Student: The target is a GIY-YIG nuclease family protein from Cytobacillus: MKPDRKKELKQQYKEMKTYYGVIRIKNESNGKKFIDAVPNVKNRWLTSKMTLNDGRHMNKELQEDWHKYGEDVFSYEVLWRKDKSEINDMKFELQKKRKEWILKEEAYDDKGYHHKPEE

The starting binder is an antibody Fv, numbered sequentially along each chain: VH: QVQLVQSGAEVKKPGSSVKVSCKASGYIFNYAFMNWVRQAPGQGLEYLGIISADDGVPNYNEKFKGRVTITADKSTSTAYMELSSLRSEDTAVYYCARTDDDPVDSGHGLEVWGQGTMVTVSS VL: DVVMTQSPLSLPVTLGQPASISCRSSQSLQNAGGPTSLYWFQQRPGQSPRRLIYQVSNRDSGVPDRFSGSGSGTDFTLKISRVEAEDVGVYYCMQDRRTKPTFGQGTKLEIK

Co-folded model of the target and the binder:
Amino acid sequence: MKPDRKKELKQQYKEMKTYYGVIRIKNESNGKKFIDAVPNVKNRWLTSKMTLNDGRHMNKELQEDWHKYGEDVFSYEVLWRKDKSEINDMKFELQKKRKEWILKEEAYDDKGYHHKPEE
Amino acid sequence: QVQLVQSGAEVKKPGSSVKVSCKASGYIFNYAFMNWVRQAPGQGLEYLGIISADDGVPNYNEKFKGRVTITADKSTSTAYMELSSLRSEDTAVYYCARTDDDPVDSGHGLEVWGQGTMVTVSS
Amino acid sequence: DVVMTQSPLSLPVTLGQPASISCRSSQSLQNAGGPTSLYWFQQRPGQSPRRLIYQVSNRDSGVPDRFSGSGSGTDFTLKISRVEAEDVGVYYCMQDRRTKPTFGQGTKLEIK
Repeated sequence: MKPDRKKELKQQYKEMKTYYGVIRIKNESNGKKFIDAVPNVKNRWLTSKMTLNDGRHMNKELQEDWHKYGEDVFSYEVLWRKDKSEINDMKFELQKKRKEWILKEEAYDDKGYHHKPEE
Repeated sequence: QVQLVQSGAEVKKPGSSVKVSCKASGYIFNYAFMNWVRQAPGQGLEYLGIISADDGVPNYNEKFKGRVTITADKSTSTAYMELSSLRSEDTAVYYCARTDDDPVDSGHGLEVWGQGTMVTVSS
Repeated sequence: DVVMTQSPLSLPVTLGQPASISCRSSQSLQNAGGPTSLYWFQQRPGQSPRRLIYQVSNRDSGVPDRFSGSGSGTDFTLKISRVEAEDVGVYYCMQDRRTKPTFGQGTKLEIK
């Protein structure tokens, strides 16, 4: 299957499916990372920007740096996603994935916007 | 196919309010955003604001803050824009337009528009 | 706020000839965290606006390849390689930096 057709098919699947997953917002000027696990990865960047630009983000350190450095130095990435068709306890799954990815990305203390998770 | 169908034209008196509806179909309403844009007769486009259909959080153009209210009803897949304290300069066609901010796909912002709703404010 | 300035505001063009519309932003639209949020819309007489180009240079589905977008920083251009009768209308650029979208004034394209 040619690369352009493969890309088109992937786009069609994503538009028809609901993915949960893990997102990262990174301050490219100081390397600090914010990680969240969300039940729907679609529209997380725009929602995050709306919240941060309005001063309403729950992570206070990220909110402070957003004001200090401005939006332009931040990047966004979906680090991991999965179709949620077989998930029985989404709340527990999201808590687990958030903790795993905070640790994996070292997104805590002086390298991130989180406190280091226990365990 | 994505479609946005707006409520019909309205004639209003100064000082009153208008509420325009935008019914969405052909996509998962909760996964996208709805914008509102207006156009006075013979004039350009002016942005009013946006709402996240997922969580109901809006952002407004500062020019209209305090007069505009944008809401979304998940159960009917319908977004609303209400403009209060109407003046003659609020006479315009009001458009809804969808934004789908998918970080993997590169088609963000105002890709599908409603047919427009003419709002006329006159004594 | 970012001011978008289009030129020309009126663009009479001979059928089959190229057309070029300039859009300049009052601040750089360069973005370390992603693509430049610069868009082009077409509004035919009596119709709703239609998006033609997203993120500077990407054509939407169904937009003819005679339309192209380019630019960076503060300077952006929409080009039509061969103007057709159906291209009559008003063209708007838009930026969406900081979730505060602003439109250019519009460029009215007419056939001479």

What does the site look like?

Tutor: It is mostly helix and loop. Heavy-chain Phe33 rests against target Asn43, Leu46, Thr47 and Met50. Around that patch, heavy-chain aspartates pair with target Lys42 and Arg44, and light-chain arginines with target Asp72. None of these binders has been made or tested; structures and binding effects alike are predictions.

Student: The first step combines heavy-chain Asp101→Gln and Asp105→Gly with light-chain Ala32→Pro. Is that favourable or unfavourable for binding?

Tutor: Unfavourable, as predicted against the template, meaning the best design so far. In CDR-H3, Asp101 hydrogen-bonds with target Asn43 and the Leu46 backbone, while Asp105 has no steady partner. Light-chain Ala32 shares a backbone hydrogen bond with target Asp72, which proline might disturb. The variant has no reliable pose, so no single edit can be blamed.

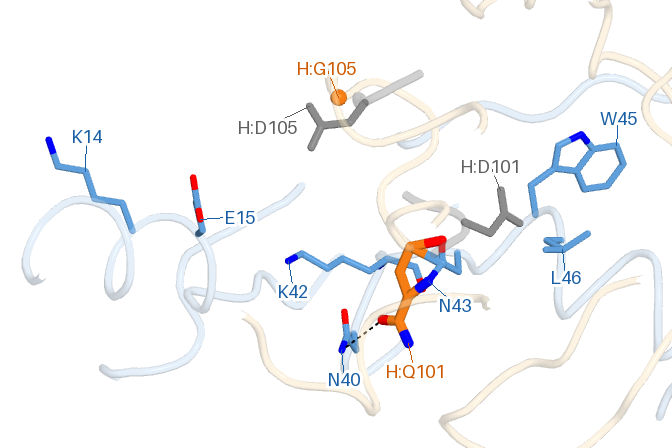
Heavy-chain Asp101→Gln and Asp105→Gly near target Lys42, Asn43 and Leu46, with old side chains gray, new ones orange and target residues blue. Here and below, any dashes link polar atoms that lie close in one sampled model; only those that persist from model to model count as bonds in the text.

Student: Does heavy-chain Asp55→Ala improve affinity?

Tutor: No, predicted affinity drops. This CDR-H2 aspartate only grazes target Thr47, and the alanine variant cannot be placed confidently. That faint contact doesn't explain the loss.

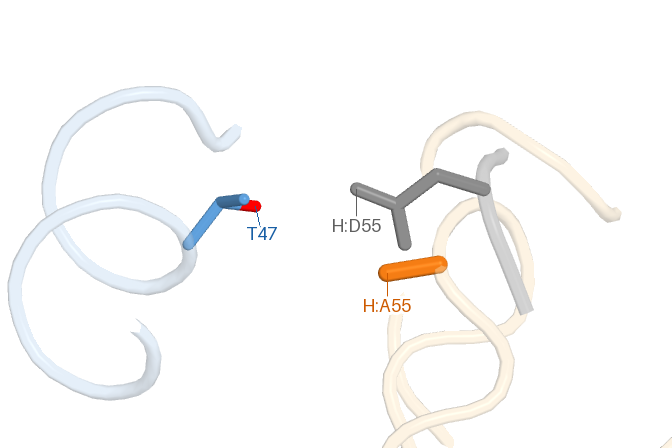
Heavy-chain Asp55→Ala beside target Thr47.

Student: Could heavy-chain Val57→Asp cost the binder some grip?

Tutor: Yes, the modelled grip loosens. Val57, in CDR-H2, brushes target Met50 and Arg56. An acid might seem suited to the arginine, but no dependable pose emerges to support a pairing. Perhaps a charge is costly so near the nonpolar methionine.

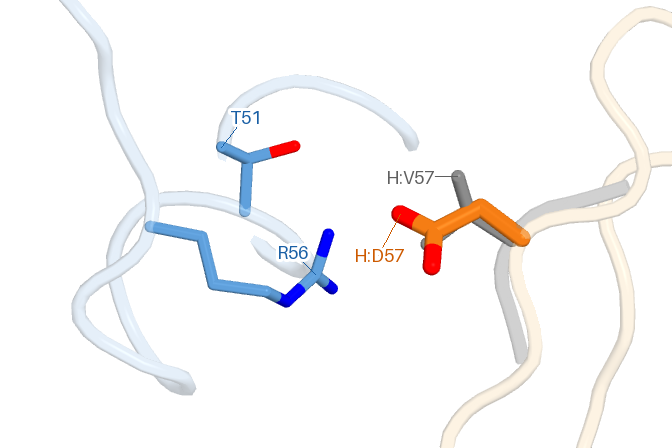
Heavy-chain Val57→Asp laid onto the template's pose, with target Thr51 and Arg56.

Student: Give a verdict on heavy-chain Ser52→Phe, Asp101→Gln and Pro103→Ile: tighter, looser or the same?

Tutor: Looser, by prediction. Ser52 in CDR-H2 lies at the edge of target Thr47 and Met50, where a phenyl ring may not fit. In CDR-H3, Asp101 bonds to target Asn43 and Leu46, and Pro103 leans on target Tyr76 and Val78. The new contacts are uncertain, and the three effects cannot be separated.

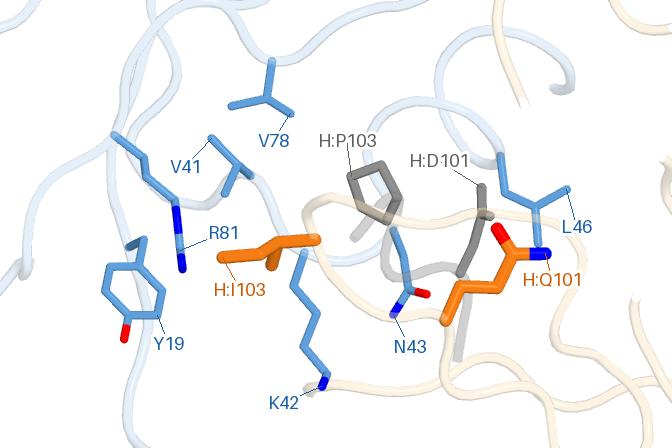
Heavy-chain Asp101→Gln and Pro103→Ile with target Val41, Asn43, Leu46 and Val78.

Student: Are heavy-chain Ile50→Tyr, Asp100→Thr and Pro103→Leu tolerated without loss of affinity?

Tutor: No, affinity is expected to fall. Ile50 in CDR-H2 sits against target Met50, and Asp100 in CDR-H3 forms a salt bridge with target Lys42. Tyrosine adds bulk, threonine removes the charge, and leucine frees a backbone that proline restrains. Any of these could matter, as the variant's placement is unresolved.

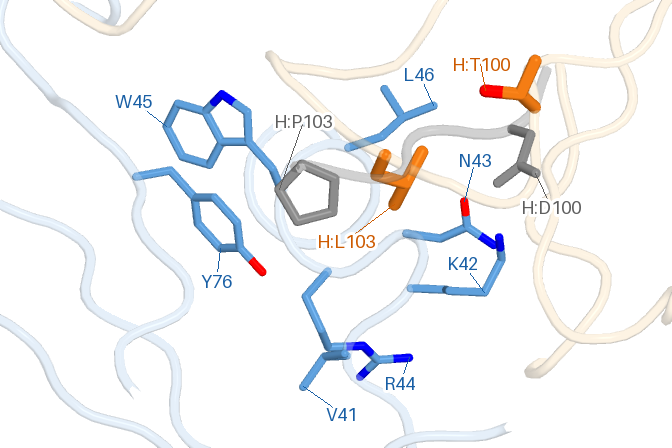
Heavy-chain Pro103→Leu and Asp100→Thr laid onto the template's pose, with target Val41, Lys42, Asn43 and Tyr76.

Student: Is the combination of heavy-chain Phe33→Tyr and Asp102→Gln with light-chain Arg98→Lys favourable or unfavourable?

Tutor: Unfavourable in the prediction. The edits look mild, but each alters an interface residue. Phe33 in CDR-H1 gains a hydroxyl by target Leu46 and Met50, and Asp102 in CDR-H3 loses the charge that pairs with target Lys42. Arg98 in CDR-L3 bridges to target Asp72, and lysine keeps its charge but changes its geometry. No trustworthy pose shows which matters.

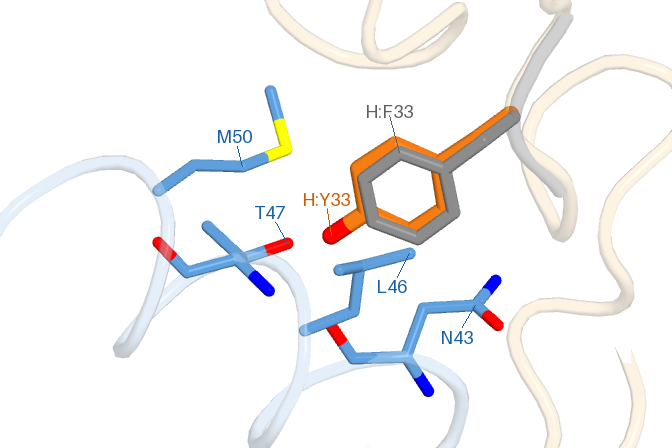
Heavy-chain Phe33→Tyr laid onto the template's pose, with target Asn43, Leu46, Thr47 and Met50.

Student: Does heavy-chain Val57→Glu improve affinity?

Tutor: No, computed affinity drops. Glutamate could reach further toward target Arg56 than aspartate, yet it too leaves the pose unsettled. Both acids lose to valine, suggesting that this position disfavours negative charge or prefers a branched, nonpolar side chain.

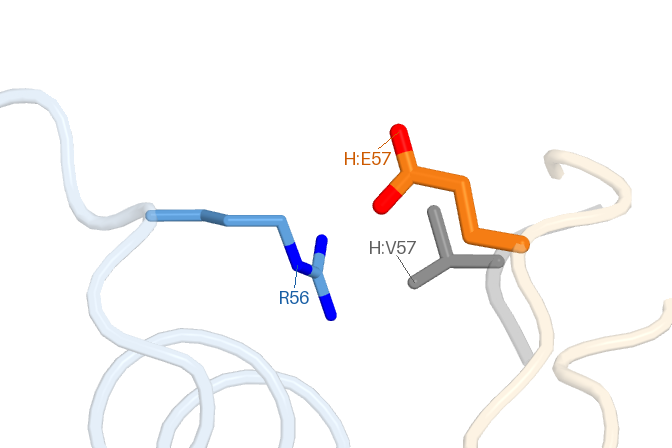
Heavy-chain Val57→Glu laid onto the template's pose, with target Arg56.

Student: Could heavy-chain Asp102→Gly cost some grip?

Tutor: Yes, the predicted grip loosens. Glycine cannot keep the salt bridge to target Lys42, and it makes CDR-H3 more flexible. Either could account for the loss, though there is no firm pose to check.

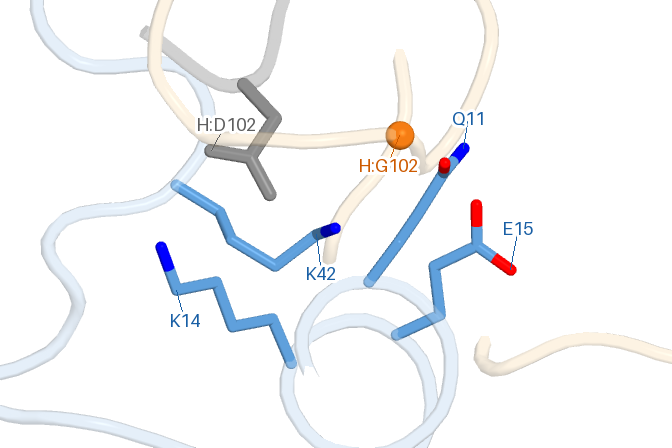
Heavy-chain Asp102→Gly laid onto the template's pose, with target Gln11, Lys14, Glu15 and Lys42.

Student: What is the verdict on heavy-chain Ser52→Arg, Asn59→Asp and Asp100→Thr: tighter, looser or the same?

Tutor: Looser, as modelled, so the starting design remains the template. Ser52 and Asn59 in CDR-H2 both adjoin target Met50, so two charges arrive near a nonpolar side chain, while Asp100 gives up its bridge to target Lys42. All are plausible costs, but the resulting arrangement is unclear.

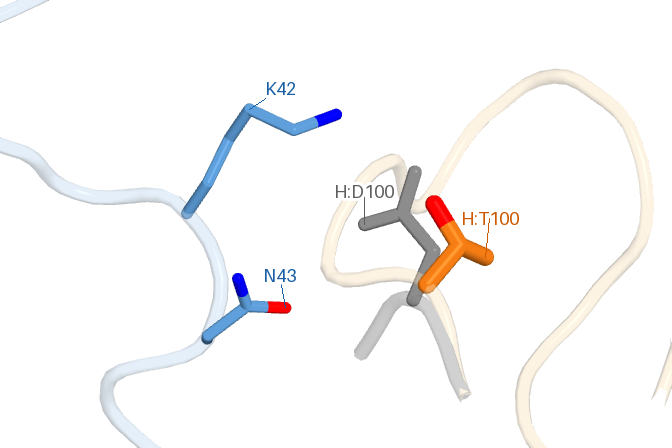
Heavy-chain Asp100→Thr laid onto the template's pose, with target Lys42 and Asn43.

Student: Are heavy-chain Tyr31→Asp and Pro58→Thr with light-chain Gly33→Asn tolerated without loss of affinity?

Tutor: Yes, and predicted affinity even improves greatly, so this becomes the template. In CDR-H1, Tyr31 lies against target Thr18, Asn40 and Lys42. Its replacement hydrogen-bonds to Asn40 and stays against Lys42, whose positive charge probably suits an acid. In CDR-H2, Pro58 only skims the target, whereas Thr58 hydrogen-bonds through its backbone to target Arg56. In CDR-L1, Asn33 turns glycine's glancing contact into a hydrogen bond with the backbone of target Asp72.

The pose also shifts. Heavy-chain Asp55 gains a salt bridge with target Arg44, heavy-chain Val57 settles on target Thr47, and heavy-chain Asn59 bonds to the target's Met50 backbone. Light-chain Arg98 lets go of target Glu71. The credit belongs to the three edits together.

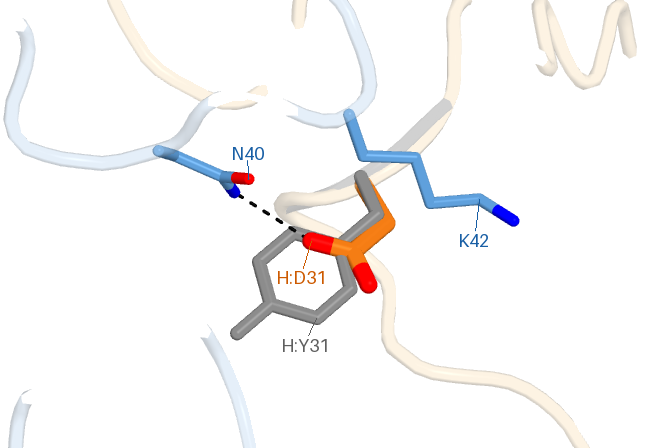
Heavy-chain Tyr31→Asp with target Asn40 and Lys42, the old binder laid onto the new pose.

Student: Is heavy-chain Pro103→Ile alone favourable or unfavourable?

Tutor: Unfavourable for predicted binding. In the shifted template, Pro103 hardly reaches target Lys42, while isoleucine nestles against target Val41 and Val78. The added contacts don't explain the loss. Proline may be valuable for holding CDR-H3 in shape.

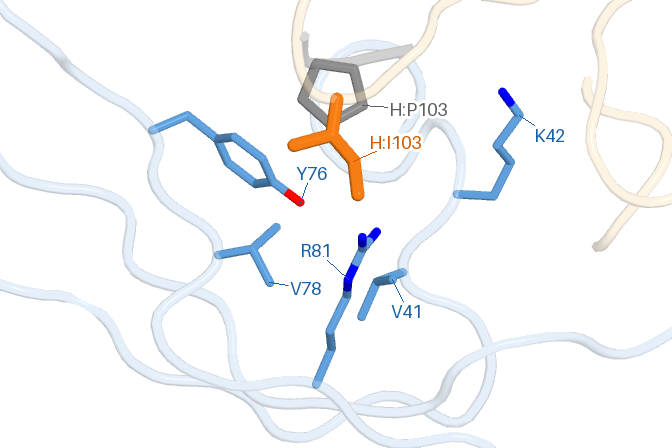
Heavy-chain Pro103→Ile with target Val41, Lys42, Tyr76 and Val78.

Student: Do heavy-chain Tyr27→Ser, Ile50→Val and Asp54→Pro improve affinity?

Tutor: No, computed affinity drops sharply. Tyr27 in CDR-H1 only brushes target Tyr13, but in CDR-H2, Ile50 rests on target Met50 and Asp54 pairs with target Arg44. Valine offers less nonpolar surface, and proline removes a charge and may bend the loop. Without a credible pose or separate edits, the cause stays open.

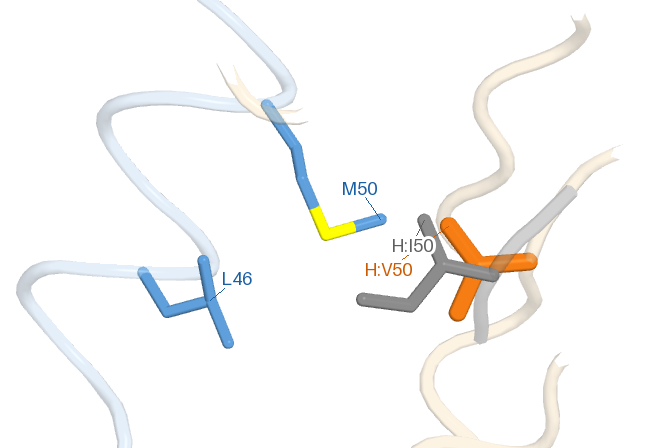
Heavy-chain Ile50→Val with target Leu46 and Met50.

Student: Could heavy-chain Asp101→Gln alone cost some grip?

Tutor: No, the modelled grip tightens, and the edit joins the template. Asp101 touches target Leu46 and hydrogen-bonds to its backbone. Gln101 keeps only the packing, and heavy-chain Asp54 loses its bridge to target Arg44, so the contacts don't account for the gain. A neutral amide may be cheaper to bury beside leucine. The two earlier losses involving this edit come with other edits and a different template, either of which could mask a benefit.

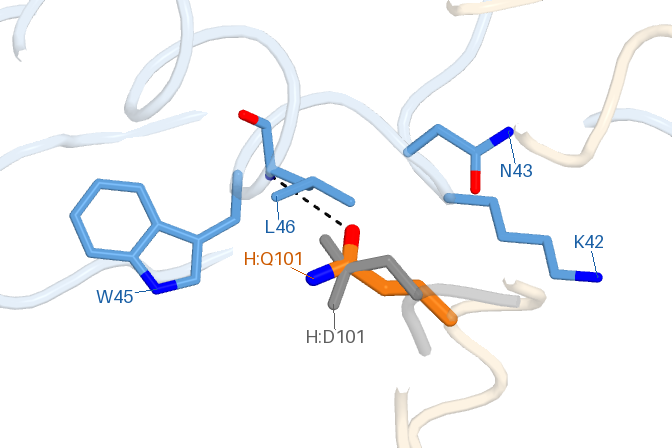
Heavy-chain Asp101→Gln with target Lys42, Asn43, Trp45 and Leu46.

Student: Give a verdict on heavy-chain Ser52→Phe and Pro103→Ile with light-chain Asn31→Asp: tighter, looser or the same?

Tutor: Far looser, by prediction. Heavy-chain Ser52 just reaches target Thr47, and Pro103 now has no steady contact. Light-chain Asn31, in CDR-L1, grazes target Asp72, which might repel a new acid. The phenyl ring may crowd the helix, and the isoleucine is unfavourable alone on the previous template. These remain inferences, since the variant cannot be placed reliably.

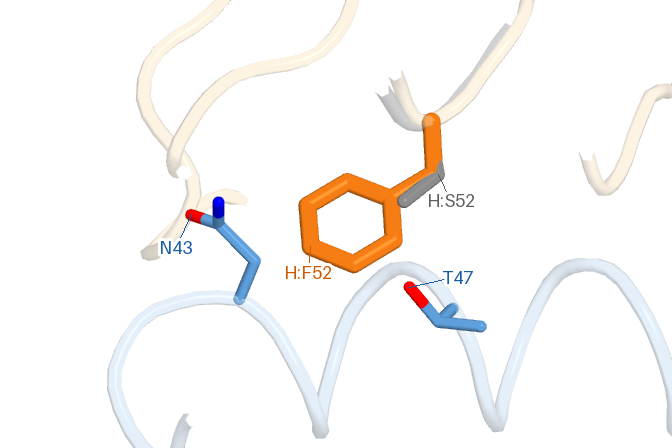
Heavy-chain Ser52→Phe laid onto the template's pose, with target Asn43 and Thr47.

Student: Which design is best overall?

Tutor: The one carrying heavy-chain Tyr31→Asp, Pro58→Thr and Asp101→Gln with light-chain Gly33→Asn. It is predicted to bind far better than the start, with moderate confidence in its interface. Its sequence is: VH: QVQLVQSGAEVKKPGSSVKVSCKASGYIFNDAFMNWVRQAPGQGLEYLGIISADDGVTNYNEKFKGRVTITADKSTSTAYMELSSLRSEDTAVYYCARTDQDPVDSGHGLEVWGQGTMVTVSS VL: DVVMTQSPLSLPVTLGQPASISCRSSQSLQNANGPTSLYWFQQRPGQSPRRLIYQVSNRDSGVPDRFSGSGSGTDFTLKISRVEAEDVGVYYCMQDRRTKPTFGQGTKLEIK

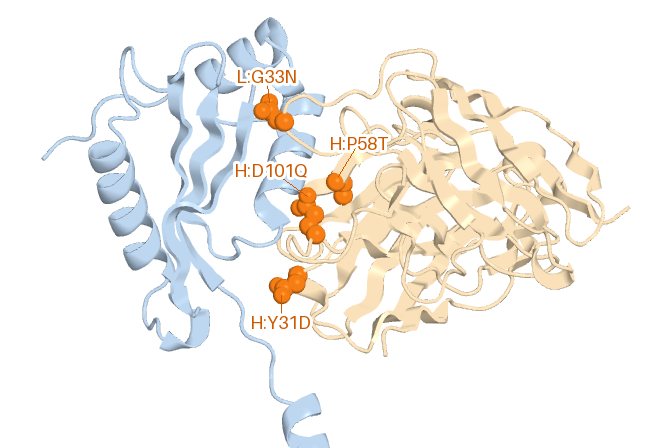
The whole final complex, with the target pale blue, the binder pale orange and side chains that differ from the start as orange spheres.

Student: What does this target want from a binder?

Tutor: The predictions favour an uncharged centre: heavy-chain Phe33, Ile50 and Val57 over the patch formed by target Leu46, Thr47 and Met50, with neutral Gln101 beside the leucine. Around it they favour matched charges, with heavy-chain Asp31 and Asp100 at target Lys42, heavy-chain Asp55 at target Arg44, heavy-chain framework Lys65 at target Asp54, and light-chain Arg97 at target Asp72. Hydrogen bonds complete the rim, from heavy-chain Thr58 and Asn59 to target Arg56, and from light-chain Asn33 and Thr99 to target Asp72 and Asn53 respectively.

In the heavy chain, single edits argue against acids at 57, alanine at 55, glycine at 102 and isoleucine at 103. Bulky residues at 52 and replacements for Ile50 or Asp100 also look best avoided, though that evidence comes only from combined edits.